Interviewer: The target is a bacterial Rap1a immunity protein domain-containing protein.

Target sequence: MQRLPISLAAVLFSLPASAFDTSTQMTGAGFSSACTRANESWIGFCNGYIQAAVDSVQKSDGICIPSGTTRTELVTLVEKAITGSDQLKALNANEAVHLVMRQSYPCP

Starting nanobody, numbered sequentially: EVQLLESGGGLVQPGGSLRLSCAASGFDSIILSMSWVRQAPGKGPEWVSGIDIKSGRTYYADSVKGRFTISRDNSKNTLYLQMNSLRAEDTAVYYCAKTLLTSTGVLIDYRGQGTLVTVSS

The predicted pose of the binder on its target:
Amino acid sequence: MQRLPISLAAVLFSLPASAFDTSTQMTGAGFSSACTRANESWIGFCNGYIQAAVDSVQKSDGICIPSGTTRTELVTLVEKAITGSDQLKALNANEAVHLVMRQSYPCP
Amino acid sequence: EVQLLESGGGLVQPGGSLRLSCAASGFDSIILSMSWVRQAPGKGPEWVSGIDIKSGRTYYADSVKGRFTISRDNSKNTLYLQMNSLRAEDTAVYYCAKTLLTSTGVLIDYRGQGTLVTVSS
């Protein structure tokens, strides 16, 4: 009997699923769950997530957020919209956030 | 908890007009868009018209452009559909719906029970 079970265990550790697995993507439901918590660390998560979503906006997205719109306003808008929509909860979280932004702040 | 109540349906002759109303209540969340969706007997649902709540931008299916007008009274949380130049093919149950207007289509979060519009010649 070869010690291939040790080699098999090493194969399991050589492919960390969390690094390259699509299961690590957050849904709108996951975003809503995280962002409705009152804890200060989760407030930081929400602010960071929304900032990253804003930073990733491209011209083709059709999103024109007015100058002077605060991150707190965006977090509140997005969190309430996603929490109230089973359709948004089922989407990829980034897609859900951008959809809310596009419908709320469409370019002229 | 969310309630959408349509009204204003009825029997009308071809060429006539009707105005549908939708009273919205029970929302504790932000509504991005509202739409009218219709379903003719024995057929699947058809999106008719939509409105972005924040921007007020309106959208229409090609089959109703120029004849139907969607509008909203912000103070009363009420959605309207003015239907003019009605045709027999407009006969359907009309539903008010909380929707998402995407680049690939319309997603329905919730719809009311509907109001029947019959256009008979």

Designer: Every structure and binding outcome here is a computational prediction, not an assay result.

Interviewer: The binder's Ile108 makes a backbone hydrogen bond to target Gln87. Tell me whether Ile108Pro affects binding.

Designer: It seems to: predicted binding weakens sharply, and no reliable pose emerges. Proline lacks an amide hydrogen and constrains the backbone, either of which could disrupt that bond.

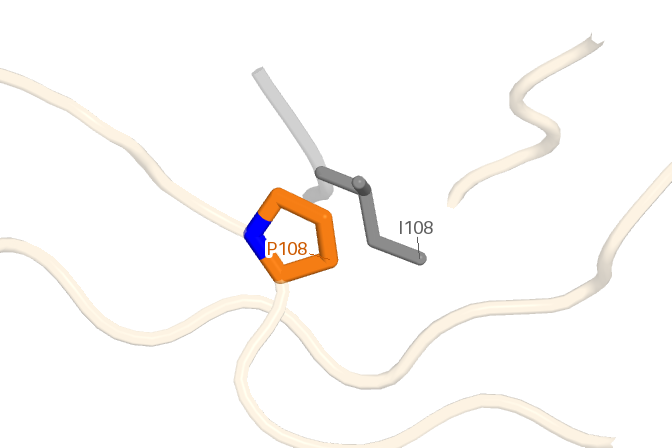
Ile108Pro, with the old side chain gray and the new one orange; target residues, blue elsewhere, are too distant to appear. The close-ups each come from a single predicted structure, whose polar contacts are dashed; the text follows the consensus of the predictions, so the two can differ.

Interviewer: Binder Leu32 touches target Val100 and Gln103, binder Arg57 meets target Pro106 and Cys107, and binder Thr102 touches target Leu99. Is Leu32Thr with Arg57Phe and Thr102Phe expected to keep, gain or lose binding?

Designer: Likely to lose a great deal, with no dependable pose. Phenylalanine cannot replace arginine's hydrogen bond to the Cys107 backbone, though any of the three could be responsible.

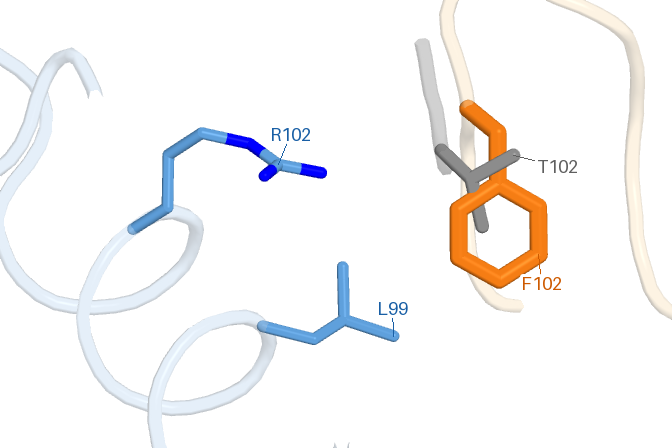
Thr102Phe, overlaid on the earlier pose, beside target Leu99 and Arg102.

Interviewer: Binder Ile30 rests against target Leu77, Lys80 and Ala81, while binder Asp109 hydrogen-bonds to target Ser85 and the Gln87 backbone. Would Ile30Leu and Asp109Asn, together with Leu32Lys, mature affinity?

Designer: No, predicted affinity erodes badly, and the binder's placement is uncertain. Burying lysine's charge near target Val100 may be costly, but its effect isn't isolated.

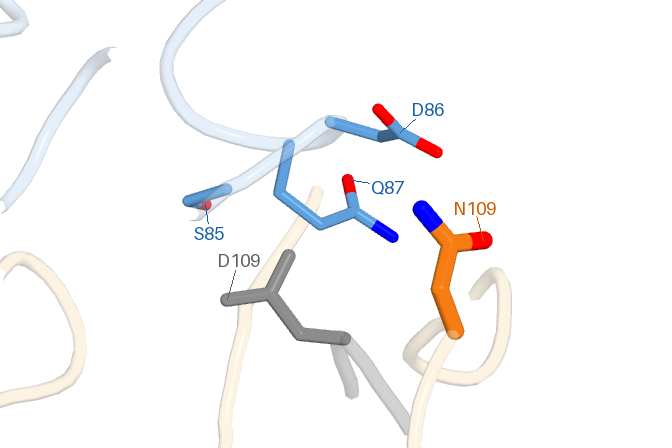
Asp109Asn, overlaid on the earlier pose, beside target Ser85, Asp86 and Gln87.

Interviewer: Binder Leu107 leans on target Gln87. Is Leu107Thr an improvement or a regression?

Designer: A predicted regression, so the starting design remains the current lead. Threonine still touches Gln87, but its shorter, branched side chain probably covers it less well.

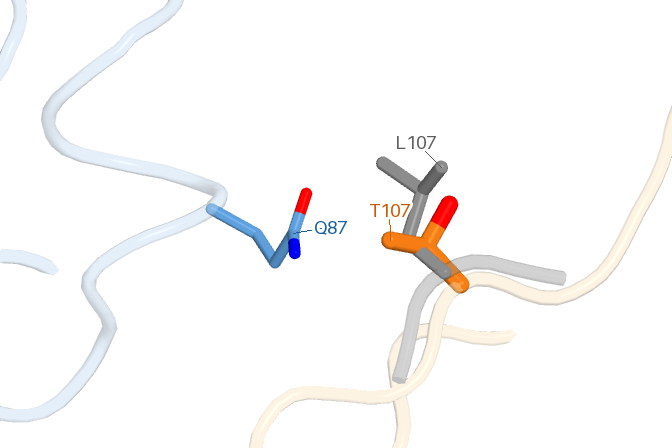
Leu107Thr beside target Gln87.

Interviewer: Binder Asp52 and the backbone of binder Leu101 hydrogen-bond to target Gln103, and binder Thr102 touches target Leu99. Would Asp52Leu, Leu101Ile and Thr102Leu make a stronger or weaker binder?

Designer: Stronger, by prediction, and this becomes the current lead. Leu52 lies against Gln103, Ile101 keeps the backbone bond, and Leu102 contacts Leu99, which binder Leu100 stops touching. Extra nonpolar surface may outweigh the lost hydrogen bond, though no single substitution can take the credit.

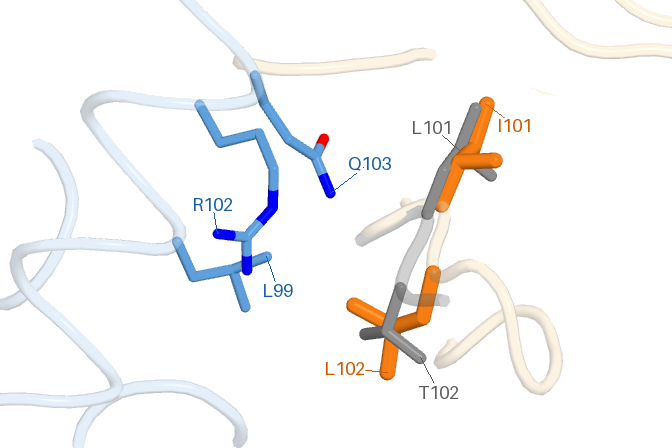
Leu101Ile and Thr102Leu near target Leu99, Arg102 and Gln103.

Interviewer: Binder Asp28 grazes target Lys80. Does Asp28Leu, with Leu52Tyr and Leu102Ile replacing those new leucines, bind more tightly than the current lead?

Designer: No, modelled binding is much weaker. Leu28 finds no lasting contact, while Tyr52 and Ile102 still meet target Gln103 and Leu99, respectively. The contacts don't explain so large a drop.

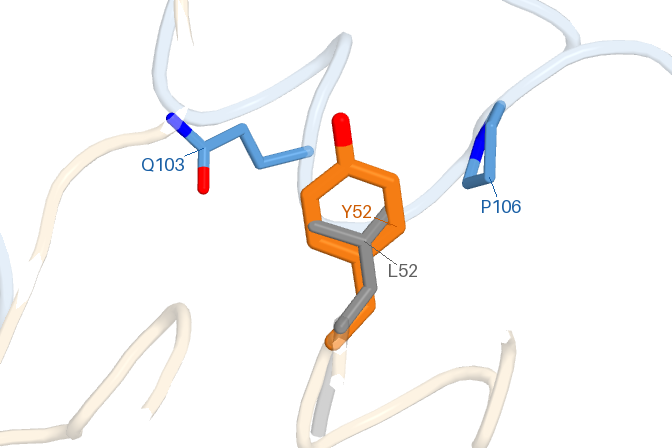
Leu52Tyr near target Gln103 and Pro106.

Interviewer: The binder's Leu52, Leu102 and Leu107 touch target Gln103, Leu99 and Gln87, respectively. Tell me whether Leu52Asn, Leu102Thr and Leu107Ile affect binding.

Designer: They seem to: predicted binding falls steeply. Asn52 bonds to the Gln103 backbone and Ile107 keeps its contact, but Thr102 only brushes Leu99. Although binder Leu100 regains Leu99, binder Ser55 leaves target Pro106 and binder Ile108 loses its bond to Gln87. The gains apparently cannot offset this scattered loosening.

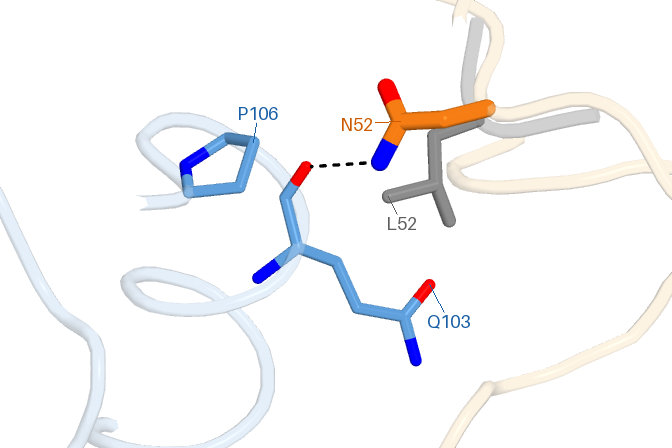
Leu52Asn near target Gln103 and Pro106.

Interviewer: Binder Asp109 bonds to target Ser85 and the Gln87 backbone. Is Asp109Asn alone expected to keep, gain or lose binding?

Designer: Likely to lose heavily. Asn109 bonds only to Gln87, the pose shifts, and binder Ile30 leaves target Ala81. Both of aspartate's side-chain oxygens accept hydrogen bonds; asparagine swaps one for a donor and removes the charge, probably undoing an anchor.

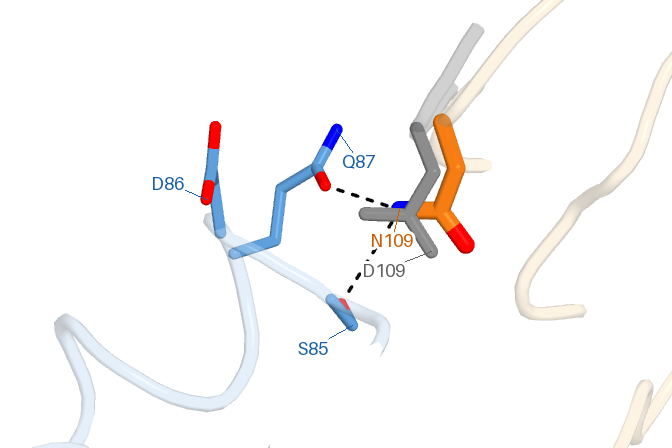
Asp109Asn beside target Ser85, Asp86 and Gln87.

Interviewer: Binder Ser55 sits against target Pro106. With Ser55Ala, would you call the binder stronger or weaker?

Designer: Stronger in the prediction, so Ala55 joins the current lead. It keeps the same contact, and a small side chain without a hydroxyl plausibly suits proline's nonpolar ring better.

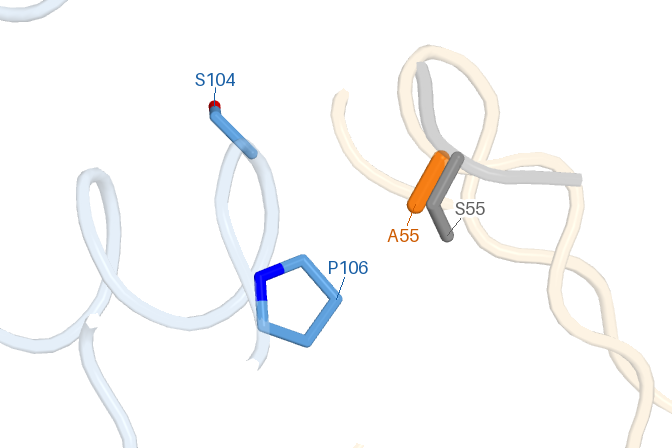
Ser55Ala near target Ser104 and Pro106.

Interviewer: Binder Ile30 touches target Leu77, Lys80 and Ala81, binder Leu100 meets target Leu88, and binder Ile101 bonds to target Gln103. Do Ile30Glu, Leu100Tyr and Ile101Leu tighten binding?

Designer: No, computed binding is far weaker. Tyr100 bonds to target Ser85 and touches Leu88, Leu99 and Gln103, but Glu30 and Leu101 only skim the target. The pose moves, binder Leu32 loses a contact with Ala81, and binder Lys98 and Asp109 lose bonds to the target backbone. Tyrosine's bulk or glutamate's charge may displace the binder.

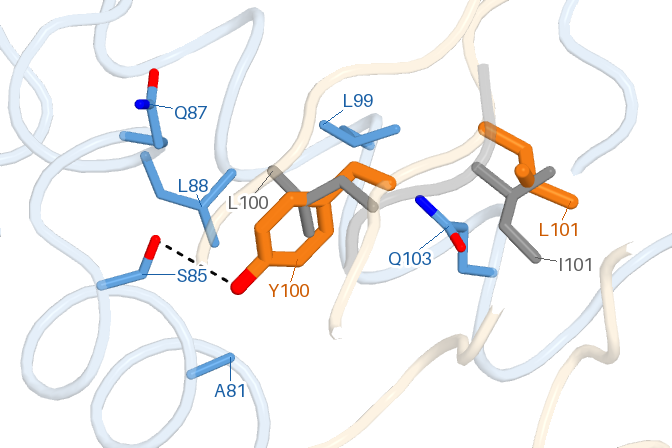
Leu100Tyr and Ile101Leu near target Ser85, Leu88, Leu99 and Gln103.

Interviewer: Ile30Trp alters that same helix contact, while Leu107Ile and Asp109Ala alter binder residues holding target Gln87. Would they together mature affinity?

Designer: No, they greatly erode predicted affinity. Trp30 retains only target Lys80, Ile107 and Ala109 hardly reach Gln87, and binder Ile108 loses its backbone bond. Binder Lys54 picks up target Leu77, which probably cannot compensate for the loosened hold around Gln87.

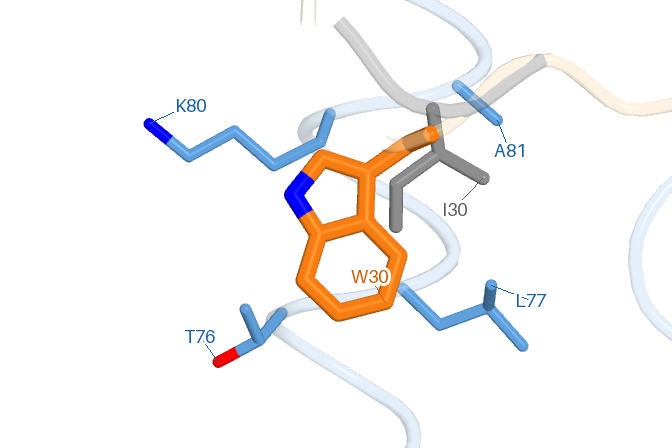
Ile30Trp near target Thr76, Leu77, Lys80 and Ala81.

Interviewer: Binder Lys54 lies along target Ser104 and Tyr105, binder Ala55 touches target Pro106, and binder Ile101 bonds to target Gln103. Is Lys54Ala with Ala55Ser and Ile101Tyr an improvement or a regression?

Designer: A large predicted regression. Ser55 and Tyr101 preserve their positions' contacts, but Ala54 reaches only Ser104. The binder shifts, and its Leu32 and Leu52 leave target Ala81 and Pro106, respectively. Undoing the favorable alanine at 55 probably contributes.

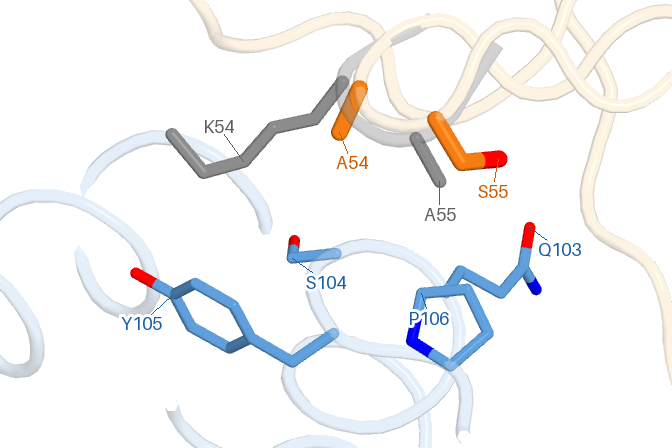
Lys54Ala and Ala55Ser near target Gln103, Ser104, Tyr105 and Pro106.

Interviewer: Binder Ser33 just brushes target Gln103, while binder Ile30 and Lys54 have the contacts already described. Would Ile30Val, Ser33Ala and Lys54Ile make a stronger or weaker binder?

Designer: Stronger, as modelled, and all three enter the current lead. Val30 keeps target Leu77, Lys80 and Ala81, Ala33 still brushes Gln103, and Ile54 touches target Ser104 but not Tyr105. Compact nonpolar side chains may fit more comfortably, but the contacts don't explain the gain.

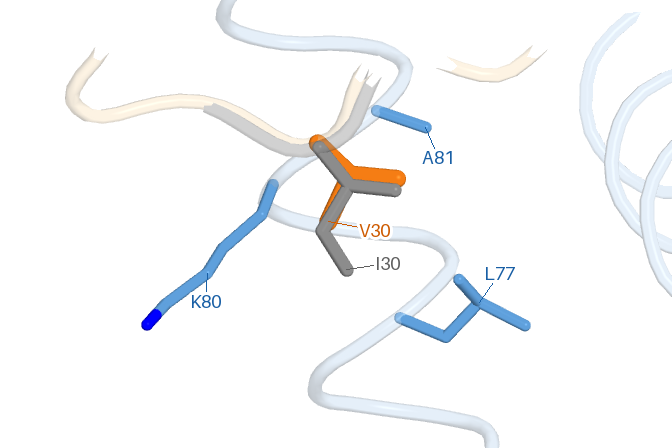
Ile30Val, with the old binder overlaid on the new pose, near target Leu77, Lys80 and Ala81.

Interviewer: Binder Leu32 nestles among target Ala81, Val100 and Gln103. Does the Leu32Trp design bind more tightly than the current lead?

Designer: No, predicted binding is far weaker, with no trustworthy pose. Tryptophan is probably too large for this space between helices.

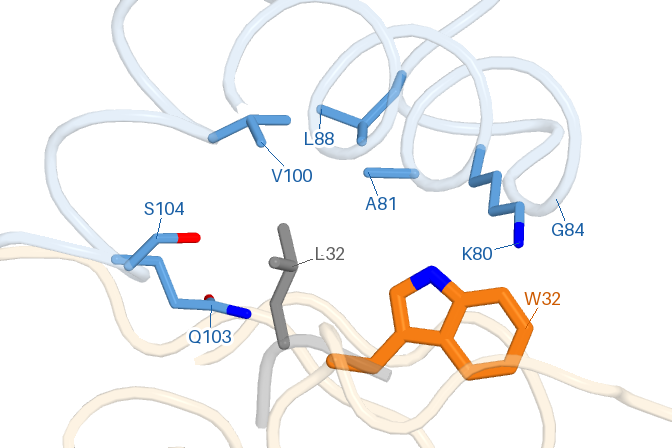
Leu32Trp among target Ala81, Leu88, Val100 and Gln103.

Interviewer: Leu32Ser shrinks that leucine, while Leu107Asn and Asp109His replace binder residues contacting target Gln87. Tell me whether they affect binding.

Designer: They seem to: computed binding weakens greatly, and the binder cannot be placed reliably. Lost nonpolar packing and the missing carboxylate could both contribute.

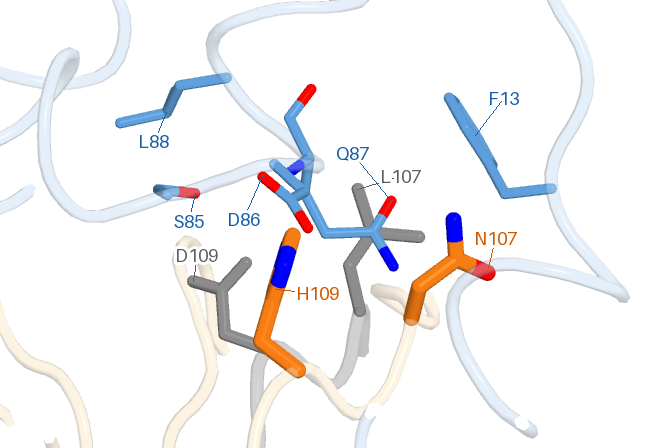
Asp109His and Leu107Asn, overlaid on the earlier pose, near target Ser85, Asp86, Gln87 and Leu88.

Interviewer: Binder Val30 touches target Leu77, Lys80 and Ala81, binder Leu52 now only grazes target Gln103 and Pro106, and binder Ile54 meets target Ser104. Should Val30Tyr, Leu52His and Ile54Ala keep, gain or lose binding?

Designer: Likely to lose a lot. Tyr30 trades Ala81 for target Thr76, His52 hydrogen-bonds to Gln103, Ala54 scarcely reaches Ser104, and binder Leu32 leaves Gln103. The new bond apparently fails to repay the disturbed packing.

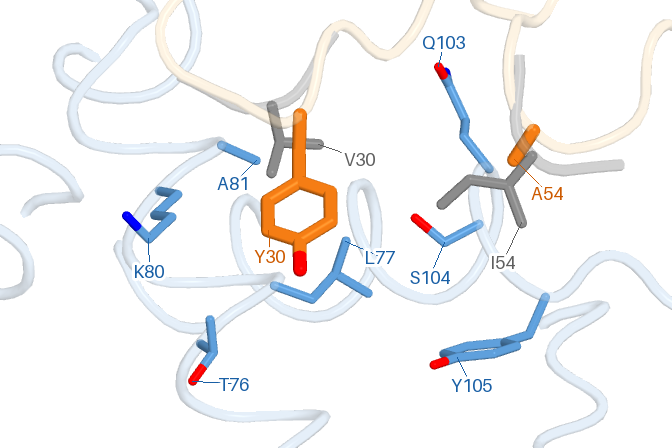
Val30Tyr and Ile54Ala near target Thr76, Leu77, Lys80, Ala81 and Ser104.

Interviewer: Would Leu32Tyr, replacing the leucine against target Ala81, Val100 and Gln103, be an affinity-maturing substitution?

Designer: No, expected affinity erodes severely, and no convincing pose appears. As with tryptophan, the ring probably doesn't fit a space that suits leucine.

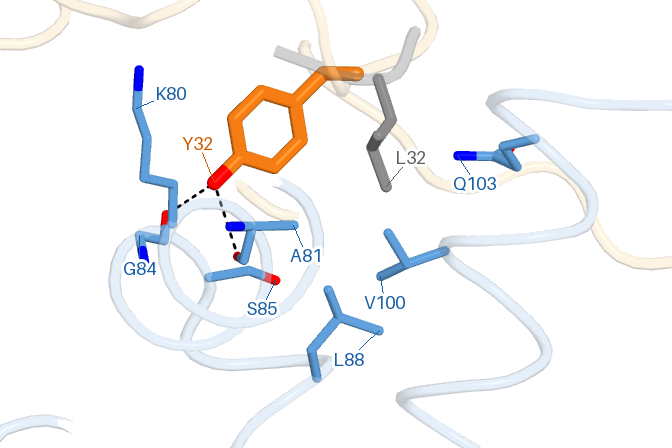
Leu32Tyr among target Ala81, Leu88, Val100 and Gln103.

Interviewer: Which design is best overall?

Designer: The one carrying Ile30Val, Ser33Ala, Asp52Leu, Lys54Ile, Ser55Ala, Leu101Ile and Thr102Leu. It is predicted to bind far better than the start, with a confidently modelled interface.

Its sequence: EVQLLESGGGLVQPGGSLRLSCAASGFDSVILAMSWVRQAPGKGPEWVSGILIIAGRTYYADSVKGRFTISRDNSKNTLYLQMNSLRAEDTAVYYCAKTLILSTGVLIDYRGQGTLVTVSS

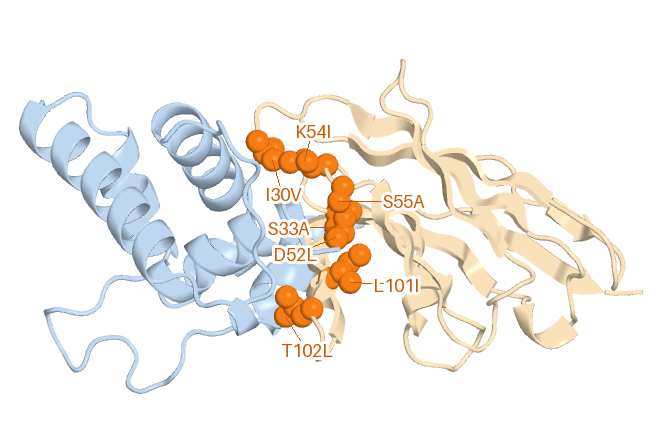
The final complex, with the target pale blue, the binder pale orange and the substituted side chains as orange spheres.

Interviewer: What does this target want from a binder?

Designer: The predictions favor aliphatic packing around preserved hydrogen bonds. On the binder, keep Asp109 for target Ser85 and Gln87, and the backbones of 101 and 108 for target Gln103 and Gln87. Binder Arg57 and Lys98 also bond to the target backbone, at Cys107 and Gly84, though their contributions aren't isolated.

For packing, they favor binder Leu32 between the helices, Leu107 against target Gln87 and Ala55 against target Pro106. Grouped substitutions also support a compact aliphatic residue at binder position 30, leucines at 52 and 102, and isoleucine at 54.

They disfavor aromatics at 32, proline at 108 and losing the carboxylate at 109. Polar residues at 32 and bulky or charged ones at 30 also fare poorly, though they appear only in combinations.